Biochemist: This site mixes small nonpolar side chains with arginines and other polar groups. How does a binder cover the first kind without leaving the second short of partners?

The target is a DUF3606 domain-containing protein from Pseudomonadota: MTVANNDGLLRGPADPKRIDIHSPAEMRHWVREFSRPAAKLNEAITAVGPLVADVRDYLRKHSLYGRPR

The starting design is a 92-residue minibinder: SIRALIERLDRTDPARMSRAENEEIVRELERIARRSPRVRRAIDRGELLVDSMSPAEFALLWAYHKLRSTGRLSAVIKEQIKEALREFEREQ

Structural biologist: It offers mainly its fourth helix, the preceding loop and part of its fifth helix. Every structure and binding effect here comes from a model, with nothing measured in an assay.

Biochemist: The first trial is A59F. Ala59, in the binder's fourth helix, rests against the target's Pro24.

Structural biologist: The variant is predicted to bind worse, and it has no reliable placement on the target. A phenyl ring may need more room than a methyl's spot affords.

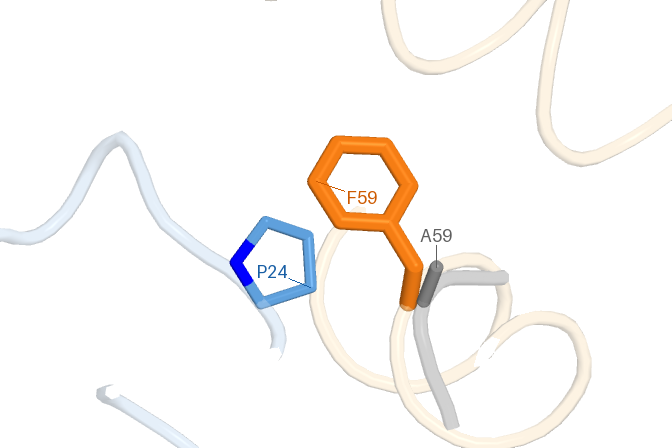
A59F overlaid on the earlier pose near target Pro24, with the old side chain gray, the new one orange and target residues blue. Each close-up shows one of several predicted models, with close polar atoms joined by dashes; a bond that most other predictions lack is treated as absent in the text.

Biochemist: What about F58L with K66D? In the same helix, Phe58 contacts target Pro24, Met27, Arg28, Val31 and Ala38, while Lys66 grazes target Ile21 and Asn42.

Structural biologist: Predicted affinity falls, and the docking is uncertain. Leucine probably covers less of that broad patch, but either replacement could be responsible.

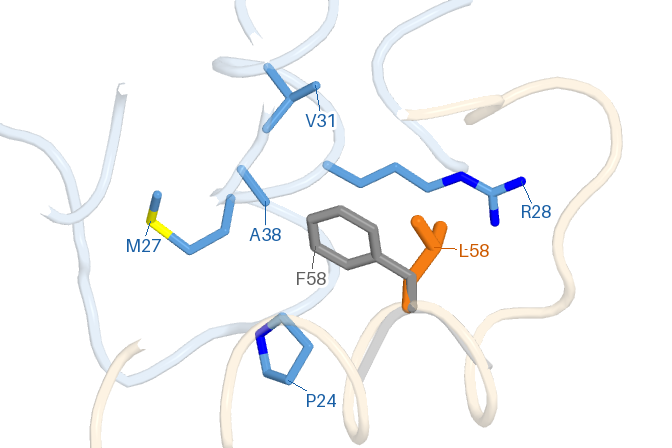
F58L overlaid on the earlier pose, with target Pro24, Met27, Arg28, Val31 and Ala38.

Biochemist: And A59E, putting an acid where the binder's methyl meets target Pro24?

Structural biologist: That is predicted to impair binding, with no trustworthy arrangement of the complex. A carboxylate against a proline ring would likely shed water without gaining a partner.

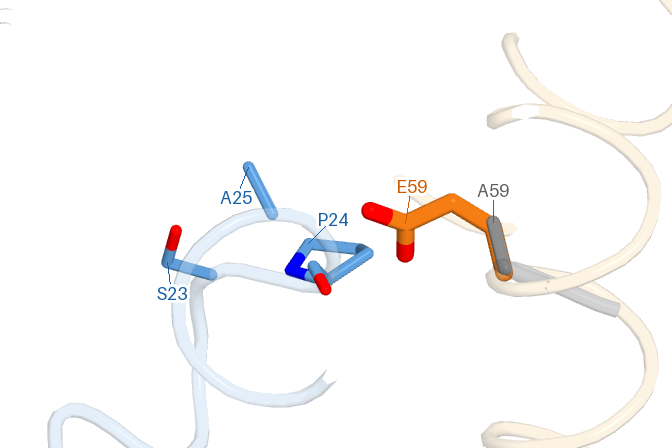
A59E overlaid on the earlier pose, with target Ser23, Pro24 and Ala25.

Biochemist: Next come S74D and I77L. The binder's loop residue Ser74 brushes target His22, and Ile77, in the fifth helix, lies against it.

Structural biologist: This is expected to be a weaker binder, and its position is unresolved. The added charge or the shifted branching might disturb the fit around that histidine.

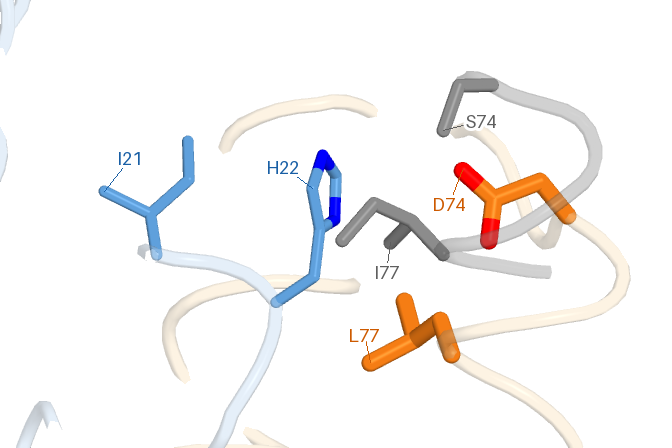
S74D and I77L, with target Ile21 and His22.

Biochemist: F58D with A59I alters both the binder's ring over target Met27 and Val31 and its methyl by target Pro24.

Structural biologist: The pair is predicted to bind worse, without a dependable docking. Aspartate puts charge on a largely nonpolar patch and isoleucine adds bulk, so both are suspects.

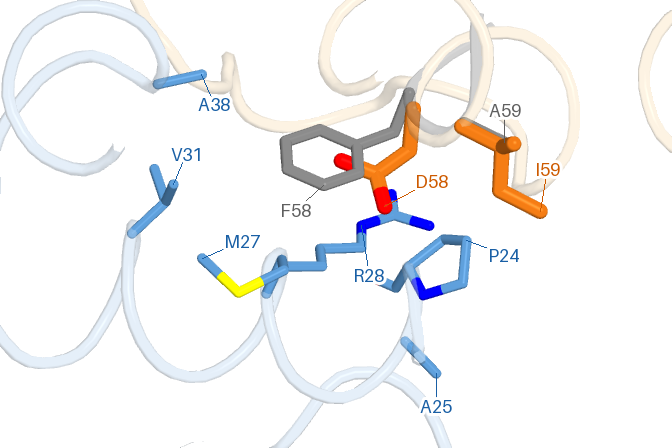
F58D and A59I overlaid on the earlier pose, with target Pro24, Met27, Arg28, Val31 and Ala38.

Biochemist: How about S54N and P55I? Binder Ser54 and Pro55, where the loop enters the fourth helix, only skim target Arg28.

Structural biologist: Predicted affinity falls, and no convincing complex emerges. Such faint contacts explain little. Serine followed by proline often starts a helix well, so the binder's own shape may suffer.

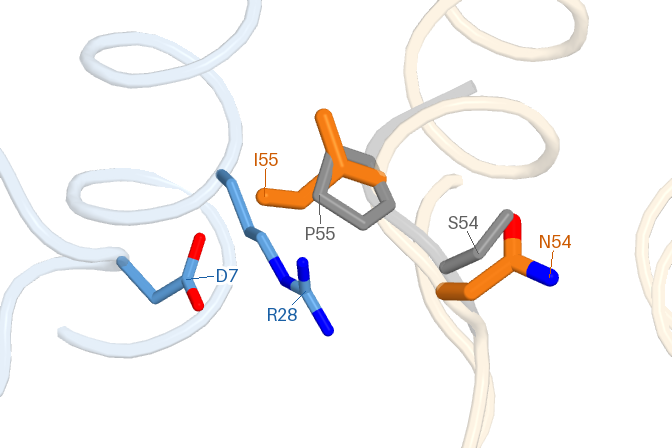
S54N and P55I overlaid on the earlier pose, with target Asp7 and Arg28.

Biochemist: And P55Y alone, at that light contact with target Arg28?

Structural biologist: It is expected to be a weaker binder, with its placement in doubt. Tyrosine can stack on arginine, but proline's compact rigidity may matter more here.

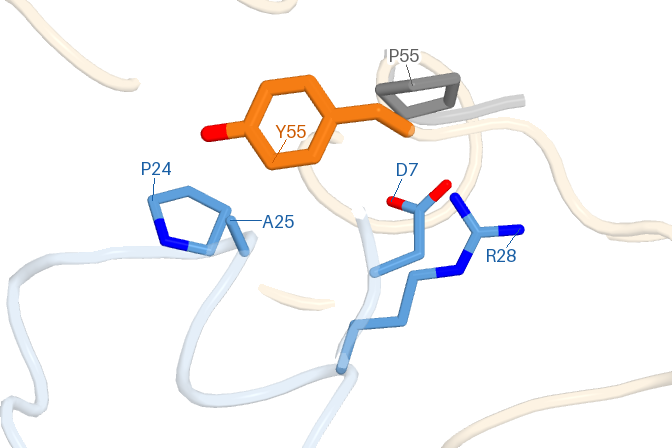
P55Y overlaid on the earlier pose, with target Asp7, Pro24, Ala25 and Arg28.

Biochemist: Then V50Q. Val50, in the binder's loop, touches target Arg28 and Val31, and has a backbone hydrogen bond with that arginine.

Structural biologist: The replacement is predicted to impair binding, and the binding mode is unclear. A flexible amide presumably suits the target's valine less than a branched hydrocarbon does.

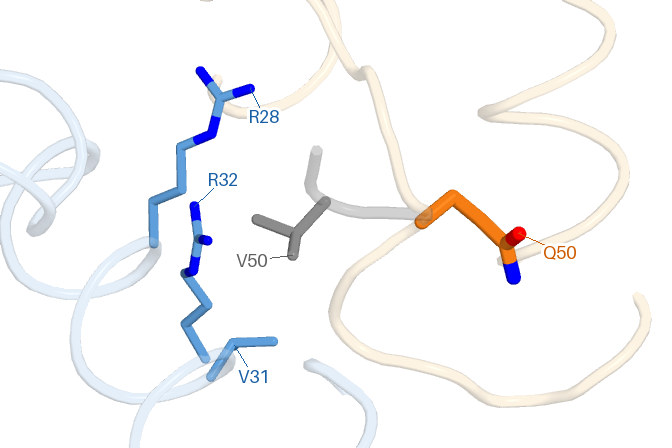
V50Q overlaid on the earlier pose, with target Arg28, Val31 and Arg32.

Biochemist: A59K swaps the binder's methyl beside target Pro24 for a positive side chain.

Structural biologist: It is predicted to bind worse, again with no credible docking. Aromatic, acidic and basic residues all lose to alanine, which suggests that size is the limit.

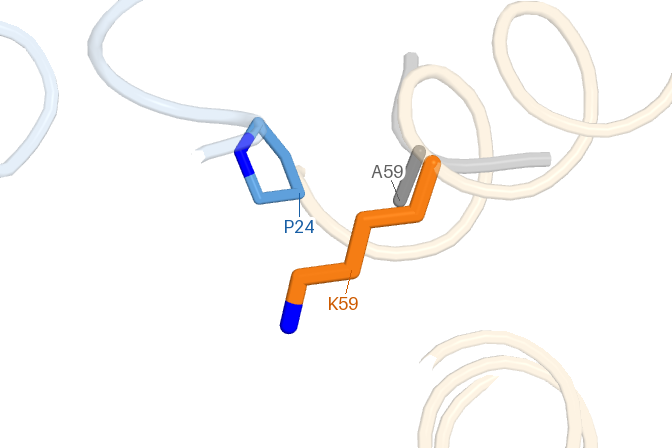
A59K, with target Pro24.

Biochemist: What does K66R do? The binder's lysine hardly reaches target Ile21 and Asn42.

Structural biologist: Predicted affinity rises sharply, and this becomes the working design. Arg66 hydrogen-bonds to target Asn42, and binder Trp62 gains contact with target Ala38. The new bond may help, but so may better seating of the helix, so arginine need not be the only solution.

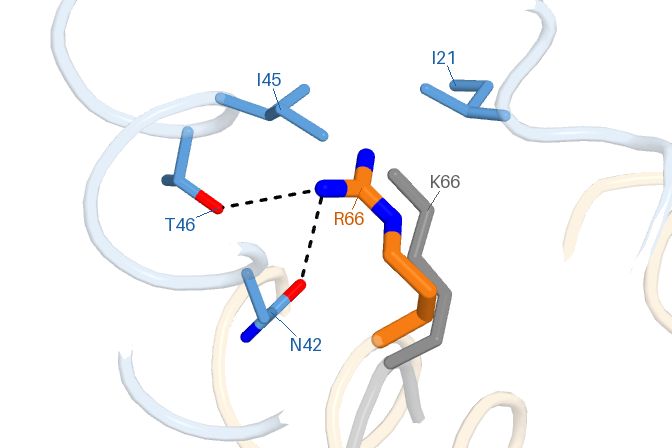
K66R, with target Ile21, Asn42, Ile45 and Thr46.

Biochemist: On that background comes S69Q. Ser69, further along the binder's fourth helix, hydrogen-bonds to target Asn42.

Structural biologist: Against the working design, it is predicted to bind worse. Gln69 touches target Asn42 and Thr46 but loses the hydrogen bond. Its amide probably overshoots a partner that the short hydroxyl reaches.

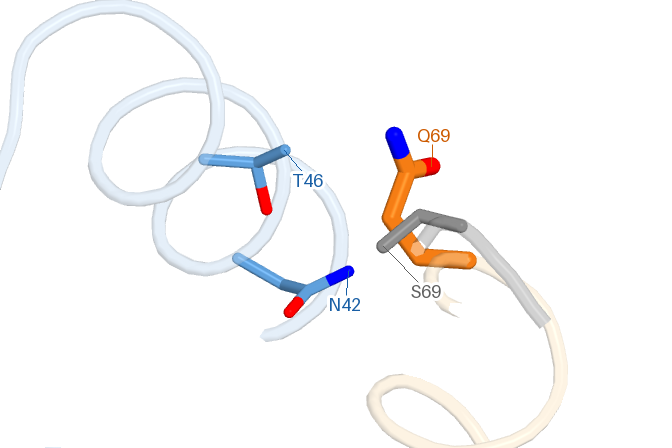
S69Q, with target Asn42 and Thr46.

Biochemist: Now L48E with L61F. In the working design, loop residue Leu48 contacts target Ser35, and helical Leu61 contacts target Ala38.

Structural biologist: This is expected to be a much weaker binder. Glu48 merely brushes target Val31, and Phe61 still meets target Ala38, but binder His65 loses that alanine. Binder Trp62 and Arg66 gain contact with target Ile21. The larger ring may shift the helix, though the loosened loop contact could matter too.

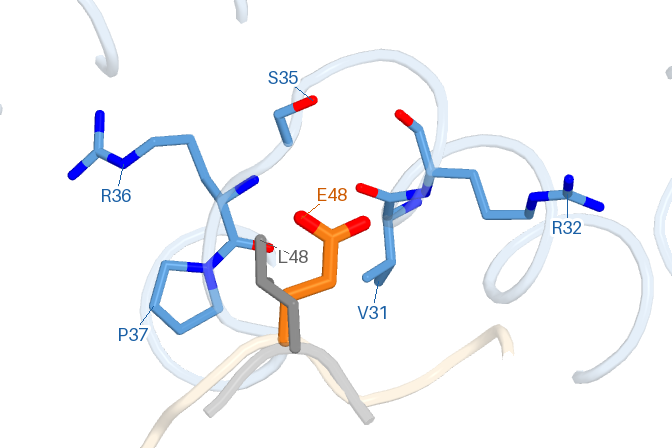
L48E, with target Val31, Arg32, Ser35, Arg36 and Pro37.

Biochemist: What about V50I with R66K? Binder Val50 sits against target Arg28 and Val31, and Arg66 bonds to target Asn42.

Structural biologist: Predicted affinity falls. Ile50 keeps the backbone bond and contact with target Arg28, but trades Val31 for Arg32. Lys66 only skims target Ile21, His22 and Asn42. The return to lysine is the likelier cause, since it undoes the earlier gain.

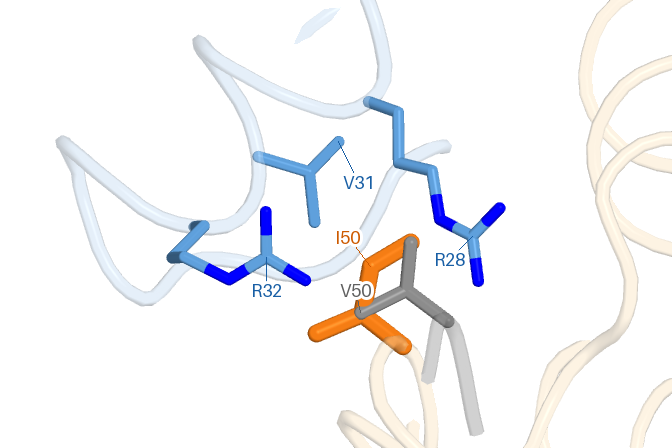
V50I, with target Arg28, Val31 and Arg32.

Biochemist: And V50I with R66V, changing those same contacts?

Structural biologist: Predicted binding is about unchanged, so the working design stays. Ile50 touches target Arg28 and Val31 without the backbone bond. Val66 makes only faint contact with target Ile21 and Asn42, while binder Trp62 gains Ile21. Alongside Ile50, valine outdoes lysine, so the arginine's hydrogen bond looks dispensable.

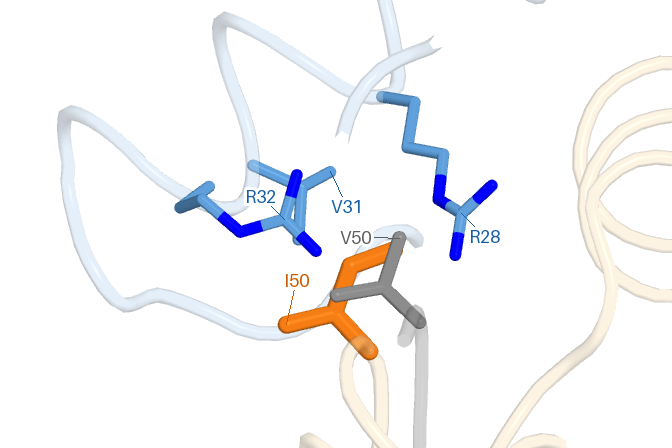
V50I, with target Arg28, Val31 and Arg32.

Biochemist: L61E with R66P replaces the binder's leucine on target Ala38 and its arginine bonded to target Asn42.

Structural biologist: It is predicted to bind about as well, and the working design is kept. Glu61 grazes target Ala38 and Ala39, Pro66 grazes target Asn42, and binder Trp62 again gains target Ile21. Proline usually strains a helix, and these contacts don't readily explain the tolerance.

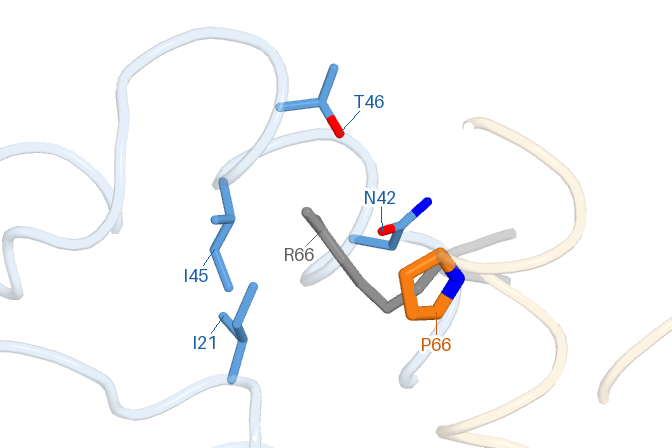
R66P, with target Ile21, Asn42, Ile45 and Thr46.

Biochemist: Then L48D with R66L. Binder Leu48 lies against target Ser35, and Arg66 has its bond to target Asn42.

Structural biologist: The pair is predicted to improve binding, and both replacements enter the working design. Asp48 contacts target Pro37, and Leu66 settles against target Ile21. Binder Ser74 gains a hydrogen bond to target His22, and binder Ile77 reaches target Pro24. Leucine plausibly suits its nonpolar partner, and aspartate may like the nearby target arginines, though no salt bridge from it appears. Neither can take the credit alone.

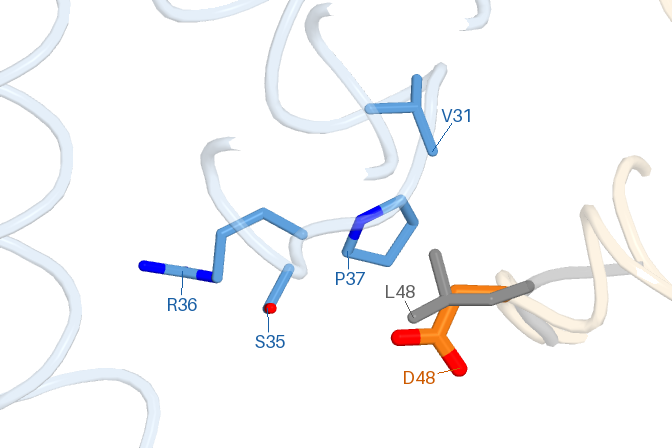
L48D, with target Val31, Ser35, Arg36 and Pro37.

Biochemist: Which design is best overall?

Structural biologist: That last one, carrying L48D and K66L relative to the start. It is predicted to bind far better than the starting design, with a confidently modelled interface.

Its sequence is: SIRALIERLDRTDPARMSRAENEEIVRELERIARRSPRVRRAIDRGEDLVDSMSPAEFALLWAYHLLRSTGRLSAVIKEQIKEALREFEREQ

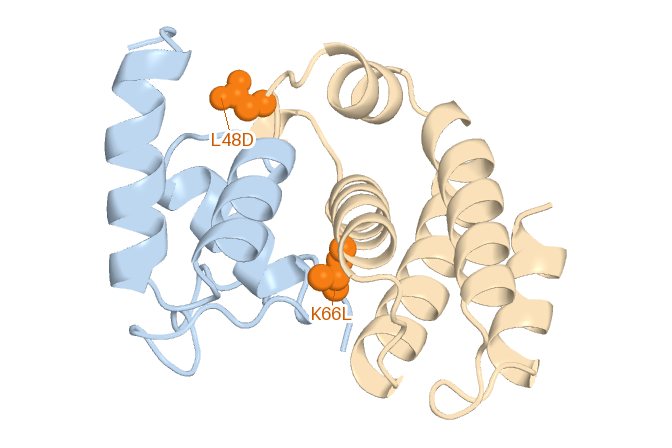
The final complex, with the target pale blue, the binder pale orange and side chains that differ from the start as orange spheres.

Biochemist: So what does this target want from a binder?

Structural biologist: The predictions favor a nonpolar center on the binder's fourth helix. Phe58 covers target Met27, Arg28, Val31 and Ala38. Trp62 spans target Ile21, Met27, Ala38 and Asn42 and hydrogen-bonds to the Ile21 backbone, while His65 lies over target Ala38, Ala39 and Asn42. Those last two binder positions are never varied, so their importance is inferred from contacts.

Around that center, the predictions favor compact binder residues: alanine at 59, proline at 55, a branched hydrocarbon at 50 and serine at 69 to bond with target Asn42. Binder Asp51 keeps a salt bridge to target Arg32, and the fifth helix covers target His22 and Pro24. Binder position 66 is more permissive: arginine beats lysine, and leucine does best in company with Asp48.

They disfavor larger residues at binder position 59, tyrosine at 55, glutamine at 50 or 69, and Glu48 combined with Phe61. Replacing Phe58 also looks risky, although it only ever changes alongside another residue.